Q: The target is an MSMEG_0570 family protein from Actinomycetes: MPETTFTVRWPDETVQHCYSPSLVVHDHLAVGAEYPVAEFLARAGTALTTASERVRAKYGMACTSAMAQLDDLTARAARYDPAAPVRVLGLEPPLPPSTPPGPALTQRPPGATP

The starting minibinder is: SRTIRIAEALAEEAVRNMSDEEIDRLHEDLFRTSSRLFVEGLIDEDSPIAVFRFHFHEYSHRKRAAR

A model of the two together, with the target as the first chain:
């Protein structure tokens, strides 16, 4: 939280807008990076699983949207050579700018991405 | 918490009463607005708009998946 969209370009140039229920995806993917398909799936899978666990901890409910996104990425990844490149085009929203000086000015809830 | 329960209930009721087109329009508006407010530092993940947006998205997904 907040919910994040990560946009990728698959090896065949297909662009996909993907859903995450948490900013945690910023810890696993970098804008402008290229990953082999297999590594992208592992990173995205970890991000979506972590995001789903945070939703369960916070709201007591399964995040079916995150699991559906992971299932979709898993199925799409199977179309490509595991070594072929996936490029991360964007993460929205971006993380806020660096915190201003002073510890009292930073207020991230326990569920926020580090 | 009361905020979470209120936001959850409002989101569920909204999804129940809205068409797919209305849901898509509100989704886009919520995404744009909450993303801007988050980048500006005016809200965080516990703010009512963020809580509502999450539940609205999840309930709309479940509704469509059930068809």
């Amino acid at each position: 939280m907040p919910e994040t969209t990560f946009t990728v370009r698959w090896p065949d140039e297909t662009v996909q807008h993907c859903y995450s229920p948490s900013l945690v995806v910023h810890d696993h993917l970098a804008v402008g990076a290229e990953y082999p398909v297999a590594e992208f799936l592992a990173r995205a899978g970890t991000a979506l699983t972590t995001a789903s666990e945070r939703v369960r901890a916070k709201y007591g409910m399964a995040c079916t949207s995150a699991m559906a996104q992971l299932d979709d990425l898993t199925a799409r990844a199977a179309r490509y050579d595991p070594a072929a490149p996936v490029r991360v085009l964007g993460l929205e929203p971006p993380l806020p700018p660096s915190t201003p000086p002073g510890p009292a000015l930073t207020q991230r809830p326990p569920g926020a991405t580090p | 918490s009361r905020t979470i329960r209120i936001a959850e209930a409002l989101a569920e009721e909204a999804v129940r009463n809205m068409s797919d087109e209305e849901i898509d329009r509100l989704h886009e508006d919520l995404f744009r607005t909450s993303s801007r407010l988050f980048v500006e530092g005016l809200i965080d993940e516990d703010s009512p708009i963020a809580v509502f947006r999450f539940h609205f998205h999840e309930y709309s997904h479940r509704k469509r998946a059930a068809r």

Where do they meet?

A: Mainly the binder's second and third helices cover the target's N-terminus, a helix bearing K58 and Y59, the neighboring T64 and S65, and a proline-rich stretch after E92. Every structure here is modeled, and every outcome is a prediction from scoring that model, not a measurement.

Q: What comes of R to H at position 53 with E to V at position 58?

A: In helix 3, R53 forms a salt bridge with target E3, while E58 hydrogen-bonds to target T64 and S65, backbone included. Predicted affinity is far lower, so the start remains the parent sequence. H53 still bonds to target E3, but valine cannot replace glutamate's hydrogen bonds. That loss probably matters, though neither mutation is tested alone.

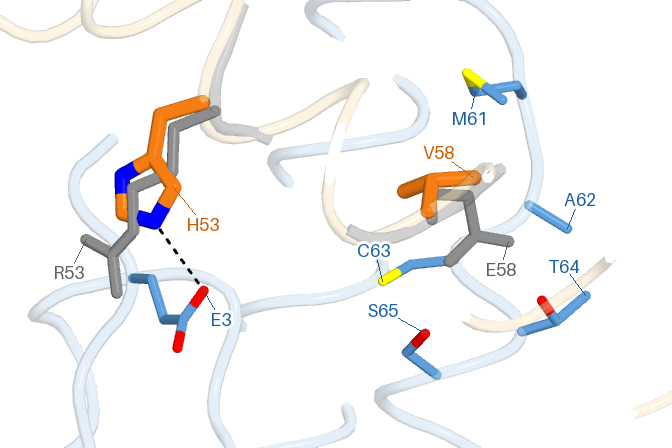
R to H at position 53 and E to V at position 58 near target E3, T64 and S65, with old side chains gray, new ones orange and target residues blue. Each close-up shows one of several predicted models, with close polar atoms joined by dashes; a bond that most other predictions lack is treated as absent in the text.

Q: And F to H at position 31 with A to H at position 50?

A: F31, in helix 2, rests against target E92; A50, in helix 3, grazes target M1. The pair is expected to help and enters the parent sequence. H31 keeps its contact and hydrogen-bonds to target T5, while H50 reaches target M1 and P2. Either could explain the gain.

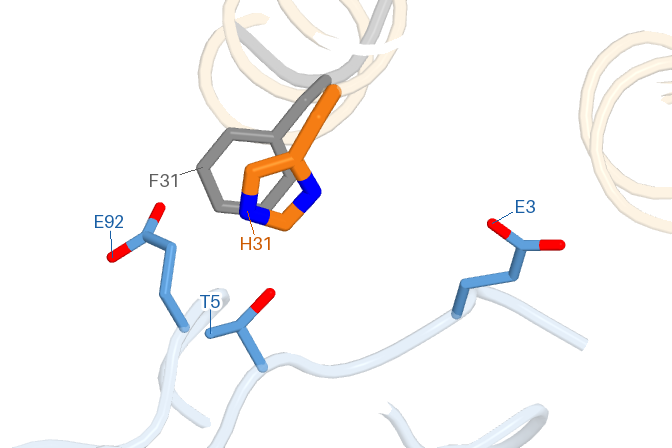
F to H at position 31, with target E3, T5 and E92.

Q: What about S to L at position 35?

A: This helix 2 serine touches target E92. The variant is inferior by the score and is dropped. Leucine reaches target P93, but binder H31 loses its bond to target T5, and binder F38 leaves target L23. The added bulk may unsettle its neighbors.

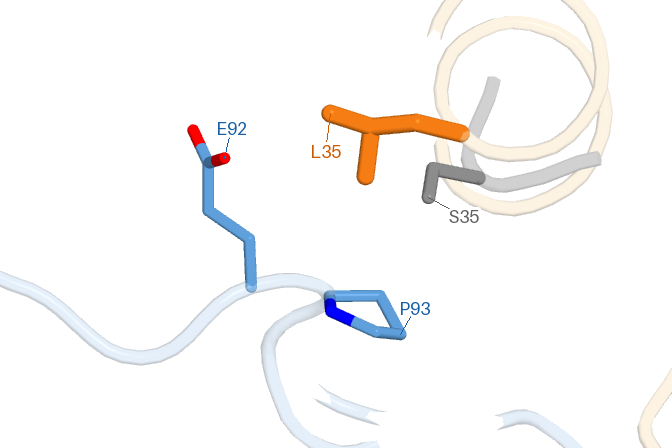
S to L at position 35, beside target E92 and P93.

Q: F to L at position 54?

A: From helix 3, F54 contacts target P21, V55, Y59, M61 and C63, and its backbone bonds to target E3. Predicted affinity holds level, and ties leave the parent sequence unchanged. Leucine meets target M1, E3, P21 and Y59, so a smaller hydrophobic group apparently suffices.

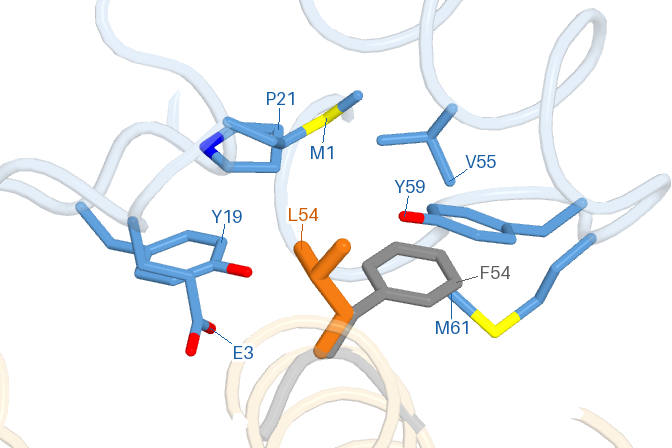
F to L at position 54, among target P21, V55 and Y59.

Q: How does F to W at position 38 fare?

A: F38, in helix 2, nestles among target P2, L23, P93 and P96. The score is about the same. Tryptophan keeps those partners and bonds to the backbone of target P94, but losses elsewhere may offset that.

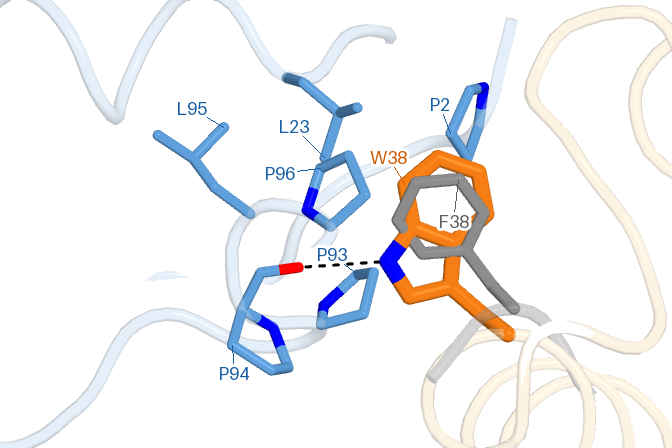
F to W at position 38, with target P2, L23, P94 and P96.

Q: And V to D at position 51?

A: This helix 3 valine leans on target Y59. Predicted affinity is higher, and D51 joins the parent sequence. Aspartate keeps the contact, hydrogen-bonds to that tyrosine and takes over the salt bridge to target K58 from binder D46. A carboxylate likely fits because it serves both a hydroxyl and a positive charge.

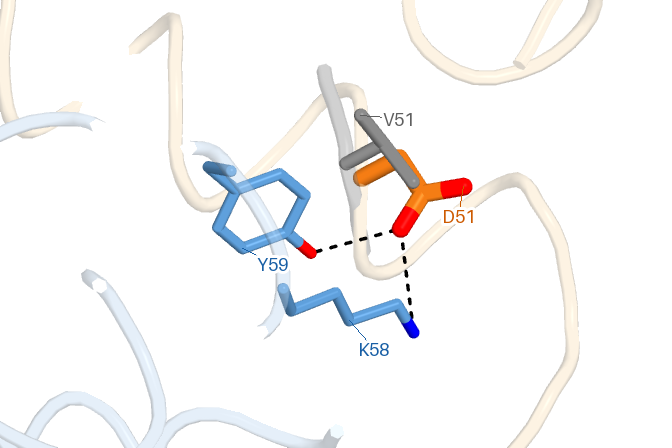
V to D at position 51, beside target K58 and Y59.

Q: What of F to L at position 54 with E to P at position 58?

A: F54 lies on the patch around target V55 and Y59, and E58 bonds to target T64 and S65. The pair is expected to hurt badly and is discarded. No reliable bound arrangement emerges. Since the leucine alone is tolerated, suspicion falls on proline, which removes the carboxylate and may distort helix 3.

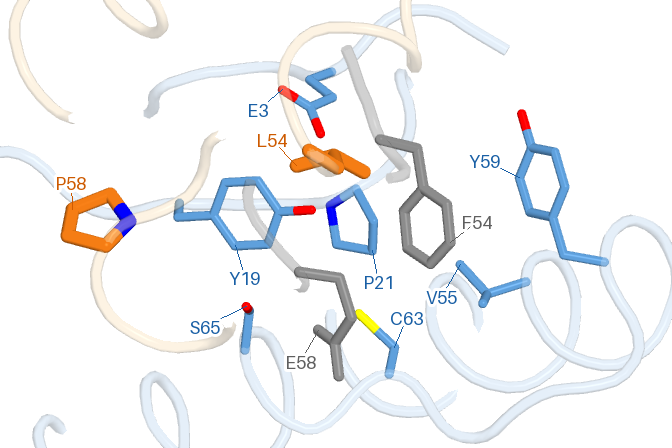
F to L at position 54 and E to P at position 58, overlaid on the parent sequence's pose near target Y59 and S65.

Q: S to M at position 35 with D to V at position 51?

A: S35 touches target E92 and P93, while D51 engages target K58 and Y59. This variant is far inferior by the score and is not kept. Valine gives up aspartate's polar bonds, and methionine retains only target P93. Both may contribute, judging from the single mutations at these positions.

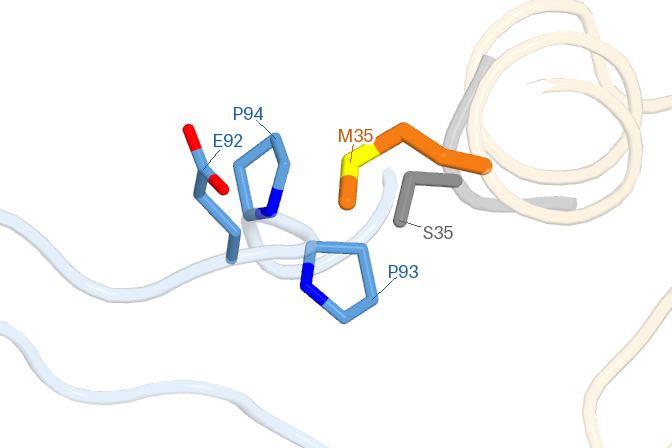
S to M at position 35, near target E92, P93 and P94.

Q: How about F to W at position 38 with H to F at position 50?

A: F38 sits among the target's prolines and L23; H50 covers target M1 and P2. Predicted affinity hardly moves. Both new rings keep the same partners, suggesting that packing matters more here than ring identity.

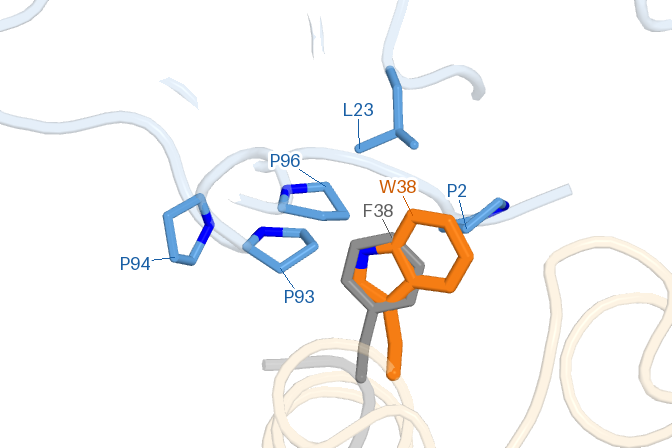
F to W at position 38, among target P2, L23, P93 and P96.

Q: And I to Q at position 4 with R to N at position 53?

A: I4, in helix 1, contacts target K58 and Y59, and R53 pairs with target E3. The variant is superior by the score and becomes the parent sequence. Q4 keeps only target Y59 and N53 scarcely reaches E3, but binder H31 gains contacts with target E3 and T4 and a bond to the backbone of target E92. The benefit may be indirect, and neither mutation can claim it alone.

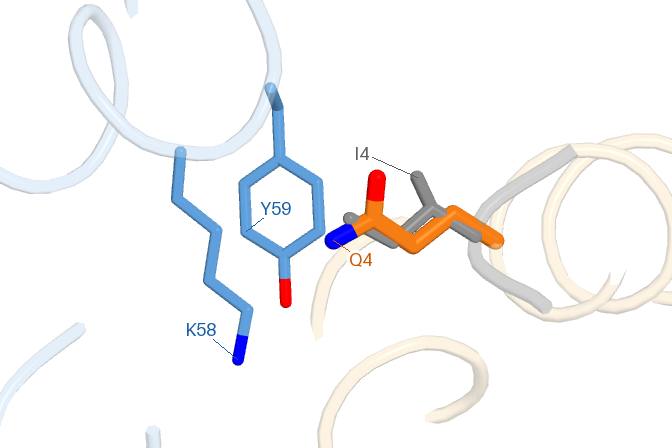
I to Q at position 4, beside target K58 and Y59.

Q: H to R at position 27 with V to F at position 39?

A: Both lie in helix 2, where H27 hydrogen-bonds to target E3 and V39 touches target P94. The pair is expected neither to help nor to hurt. Phenylalanine spreads along target P94 through P97 while arginine finds no lasting partner, so the effects may cancel.

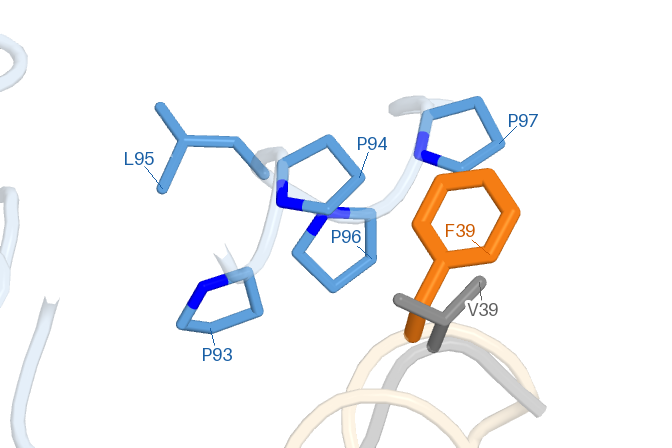
V to F at position 39, along target P93 through P97.

Q: What does R to L at position 62 do?

A: R62, in helix 3, bonds to the backbone of target A62. The score stays level. Leucine rests on target T64 instead, so that bond seems replaceable.

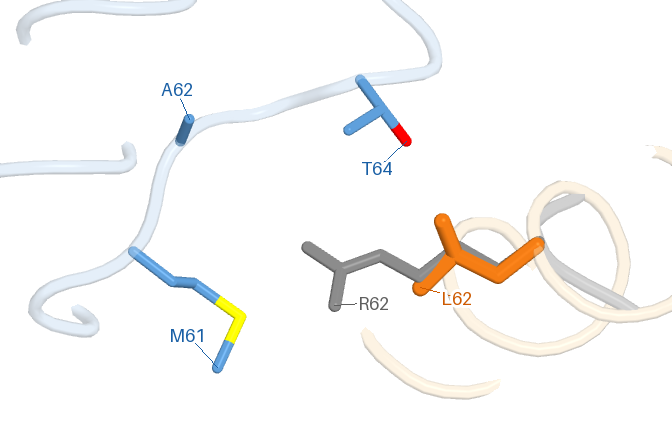
R to L at position 62, near target A62 and T64.

Q: V to T at position 15 with V to R at position 39?

A: V15, in helix 1, has no stable target contact; V39 meets target P94. Predicted affinity is essentially unchanged. Threonine stays out of the interface, and arginine adds a salt bridge to target E92, perhaps offset by binder H31 losing its packing there.

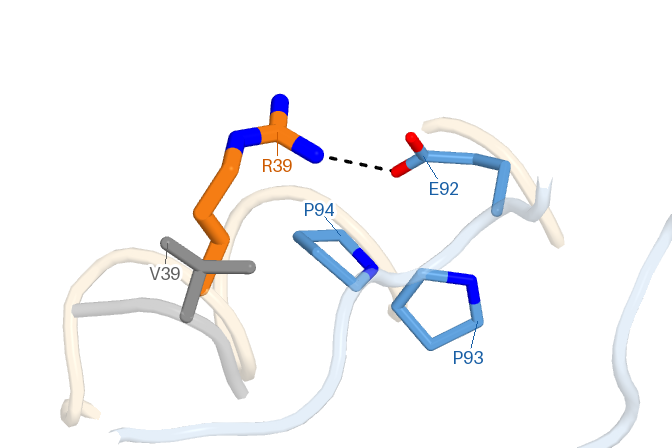
V to R at position 39, with target E92 and P94.

Q: And H to Q at position 27 with H to F at position 61?

A: H27 bonds to target E3, and H61, in helix 3, lies against target T64 and S65. The variant scores much like the parent sequence. Glutamine disengages while phenylalanine adds target A68, possibly an even trade.

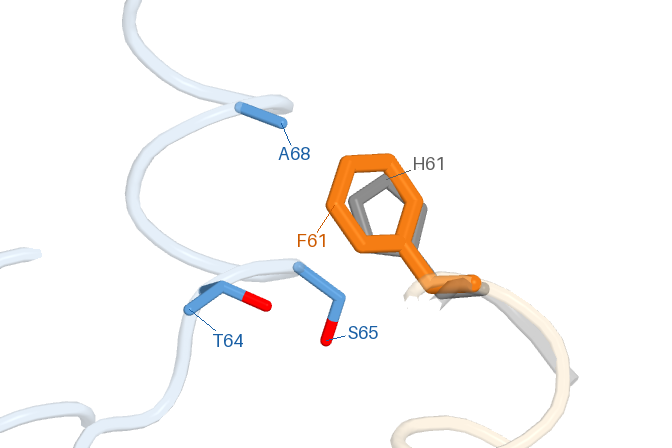
H to F at position 61, beside target T64, S65 and A68.

Q: What about E to I at position 45?

A: This loop residue touches target P2 and P114 and bonds backbone to backbone with target M1. Little effect is expected. Isoleucine keeps P2 and the bond, which probably depends little on the side chain.

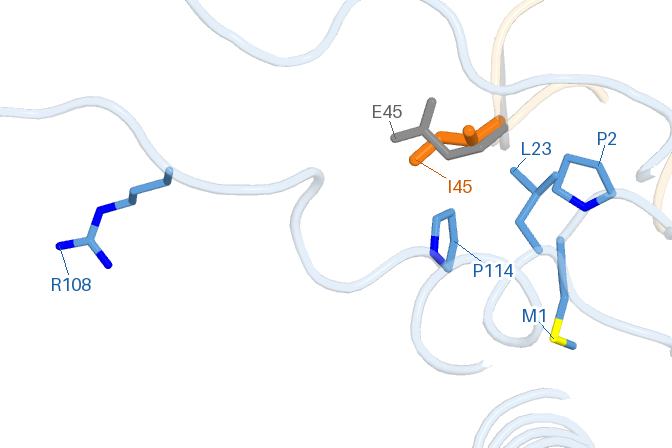
E to I at position 45, near target M1, P2 and P114.

Q: D to A at position 51 with F to E at position 54?

A: D51 bonds to target K58 and Y59, and F54 covers the adjoining hydrophobic patch. Predicted affinity is lower, so the parent sequence stands. Alanine forfeits the polar bonds. Glutamate gains hydrogen bonds, including one to target Y19, but brings its charge close to acidic target E3. Either mutation could be responsible.

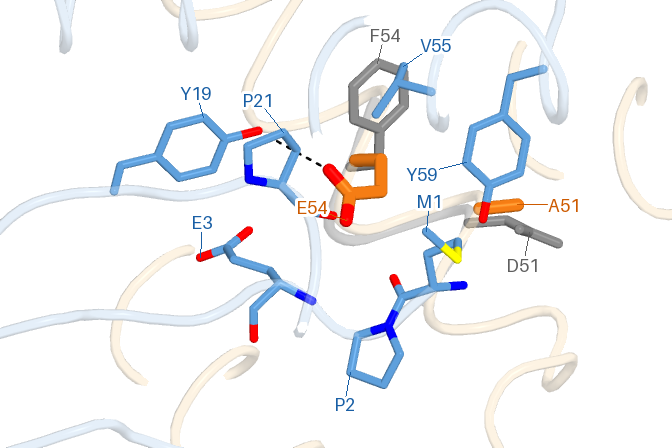
D to A at position 51 and F to E at position 54, with target E3, Y19 and Y59.

Q: How does Y to N at position 59 fare?

A: The binder's own Y59, in helix 3, only brushes target M61. The score barely shifts. Asparagine makes no lasting contact, and there is probably little to lose.

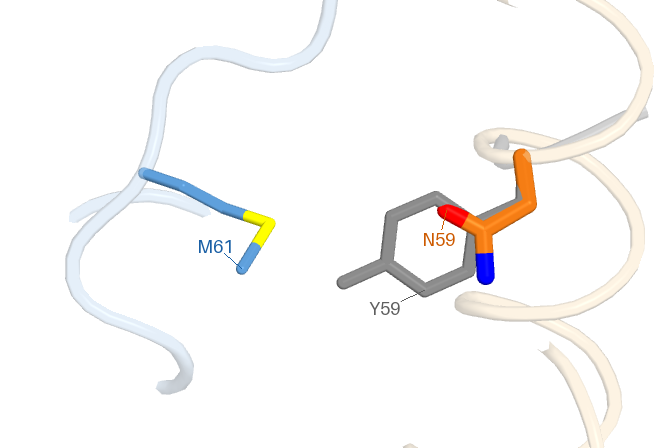
Y to N at position 59, near target M61.

Q: And F to W at position 38 with H to F at position 55?

A: F38 contacts the target's prolines and L23, while H55, in helix 3, touches target Y59. Predicted affinity is similar. Tryptophan bonds to the backbone of target P94 and phenylalanine adds target M61; the contacts do not explain why no gain follows.

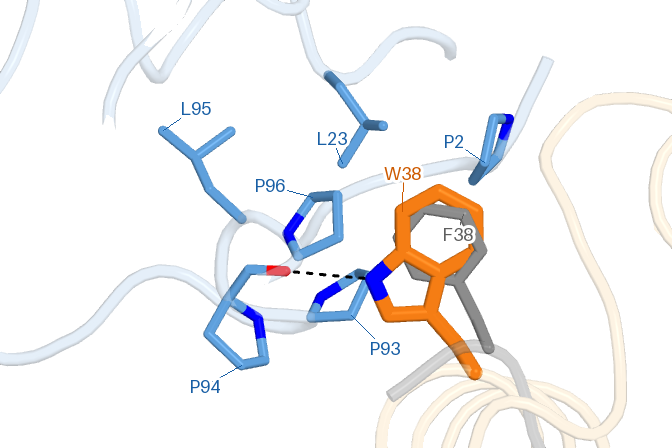
F to W at position 38, beside target L23, P93, P94 and P96.

Q: Which design is best overall?

A: It carries Q4, H31, H50, D51 and N53, and its predicted affinity is far higher than the start's, with a confidently modeled interface: SRTQRIAEALAEEAVRNMSDEEIDRLHEDLHRTSSRLFVEGLIDEDSPIHDFNFHFHEYSHRKRAAR

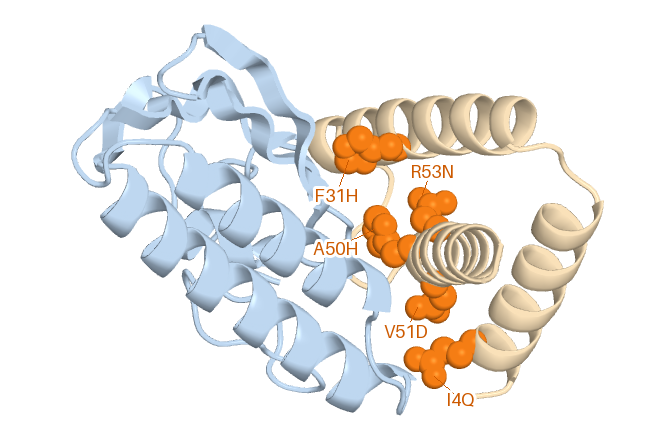
The final complex, with the target pale blue, the binder pale orange and side chains that differ from the start as orange spheres.

Q: What does this target want from a binder?

A: The predictions favor carboxylates at binder position 51, facing target K58 and Y59, and at position 58, facing target T64 and S65, though the evidence for 58 comes from paired mutations. They favor a hydrophobic residue at 54, an aromatic ring at 38 against the target's prolines, and a small serine at 35. Binder H31 with H50 is favored as a pair, as is Q4 with N53. Binder positions 39, 45, 59, 61 and 62 tolerate the substitutions tried, and added contacts there bring no predicted gain. The predictions argue against bulk at 35, valine or proline at 58, and giving up D51, including alongside an acid at 54 near target E3.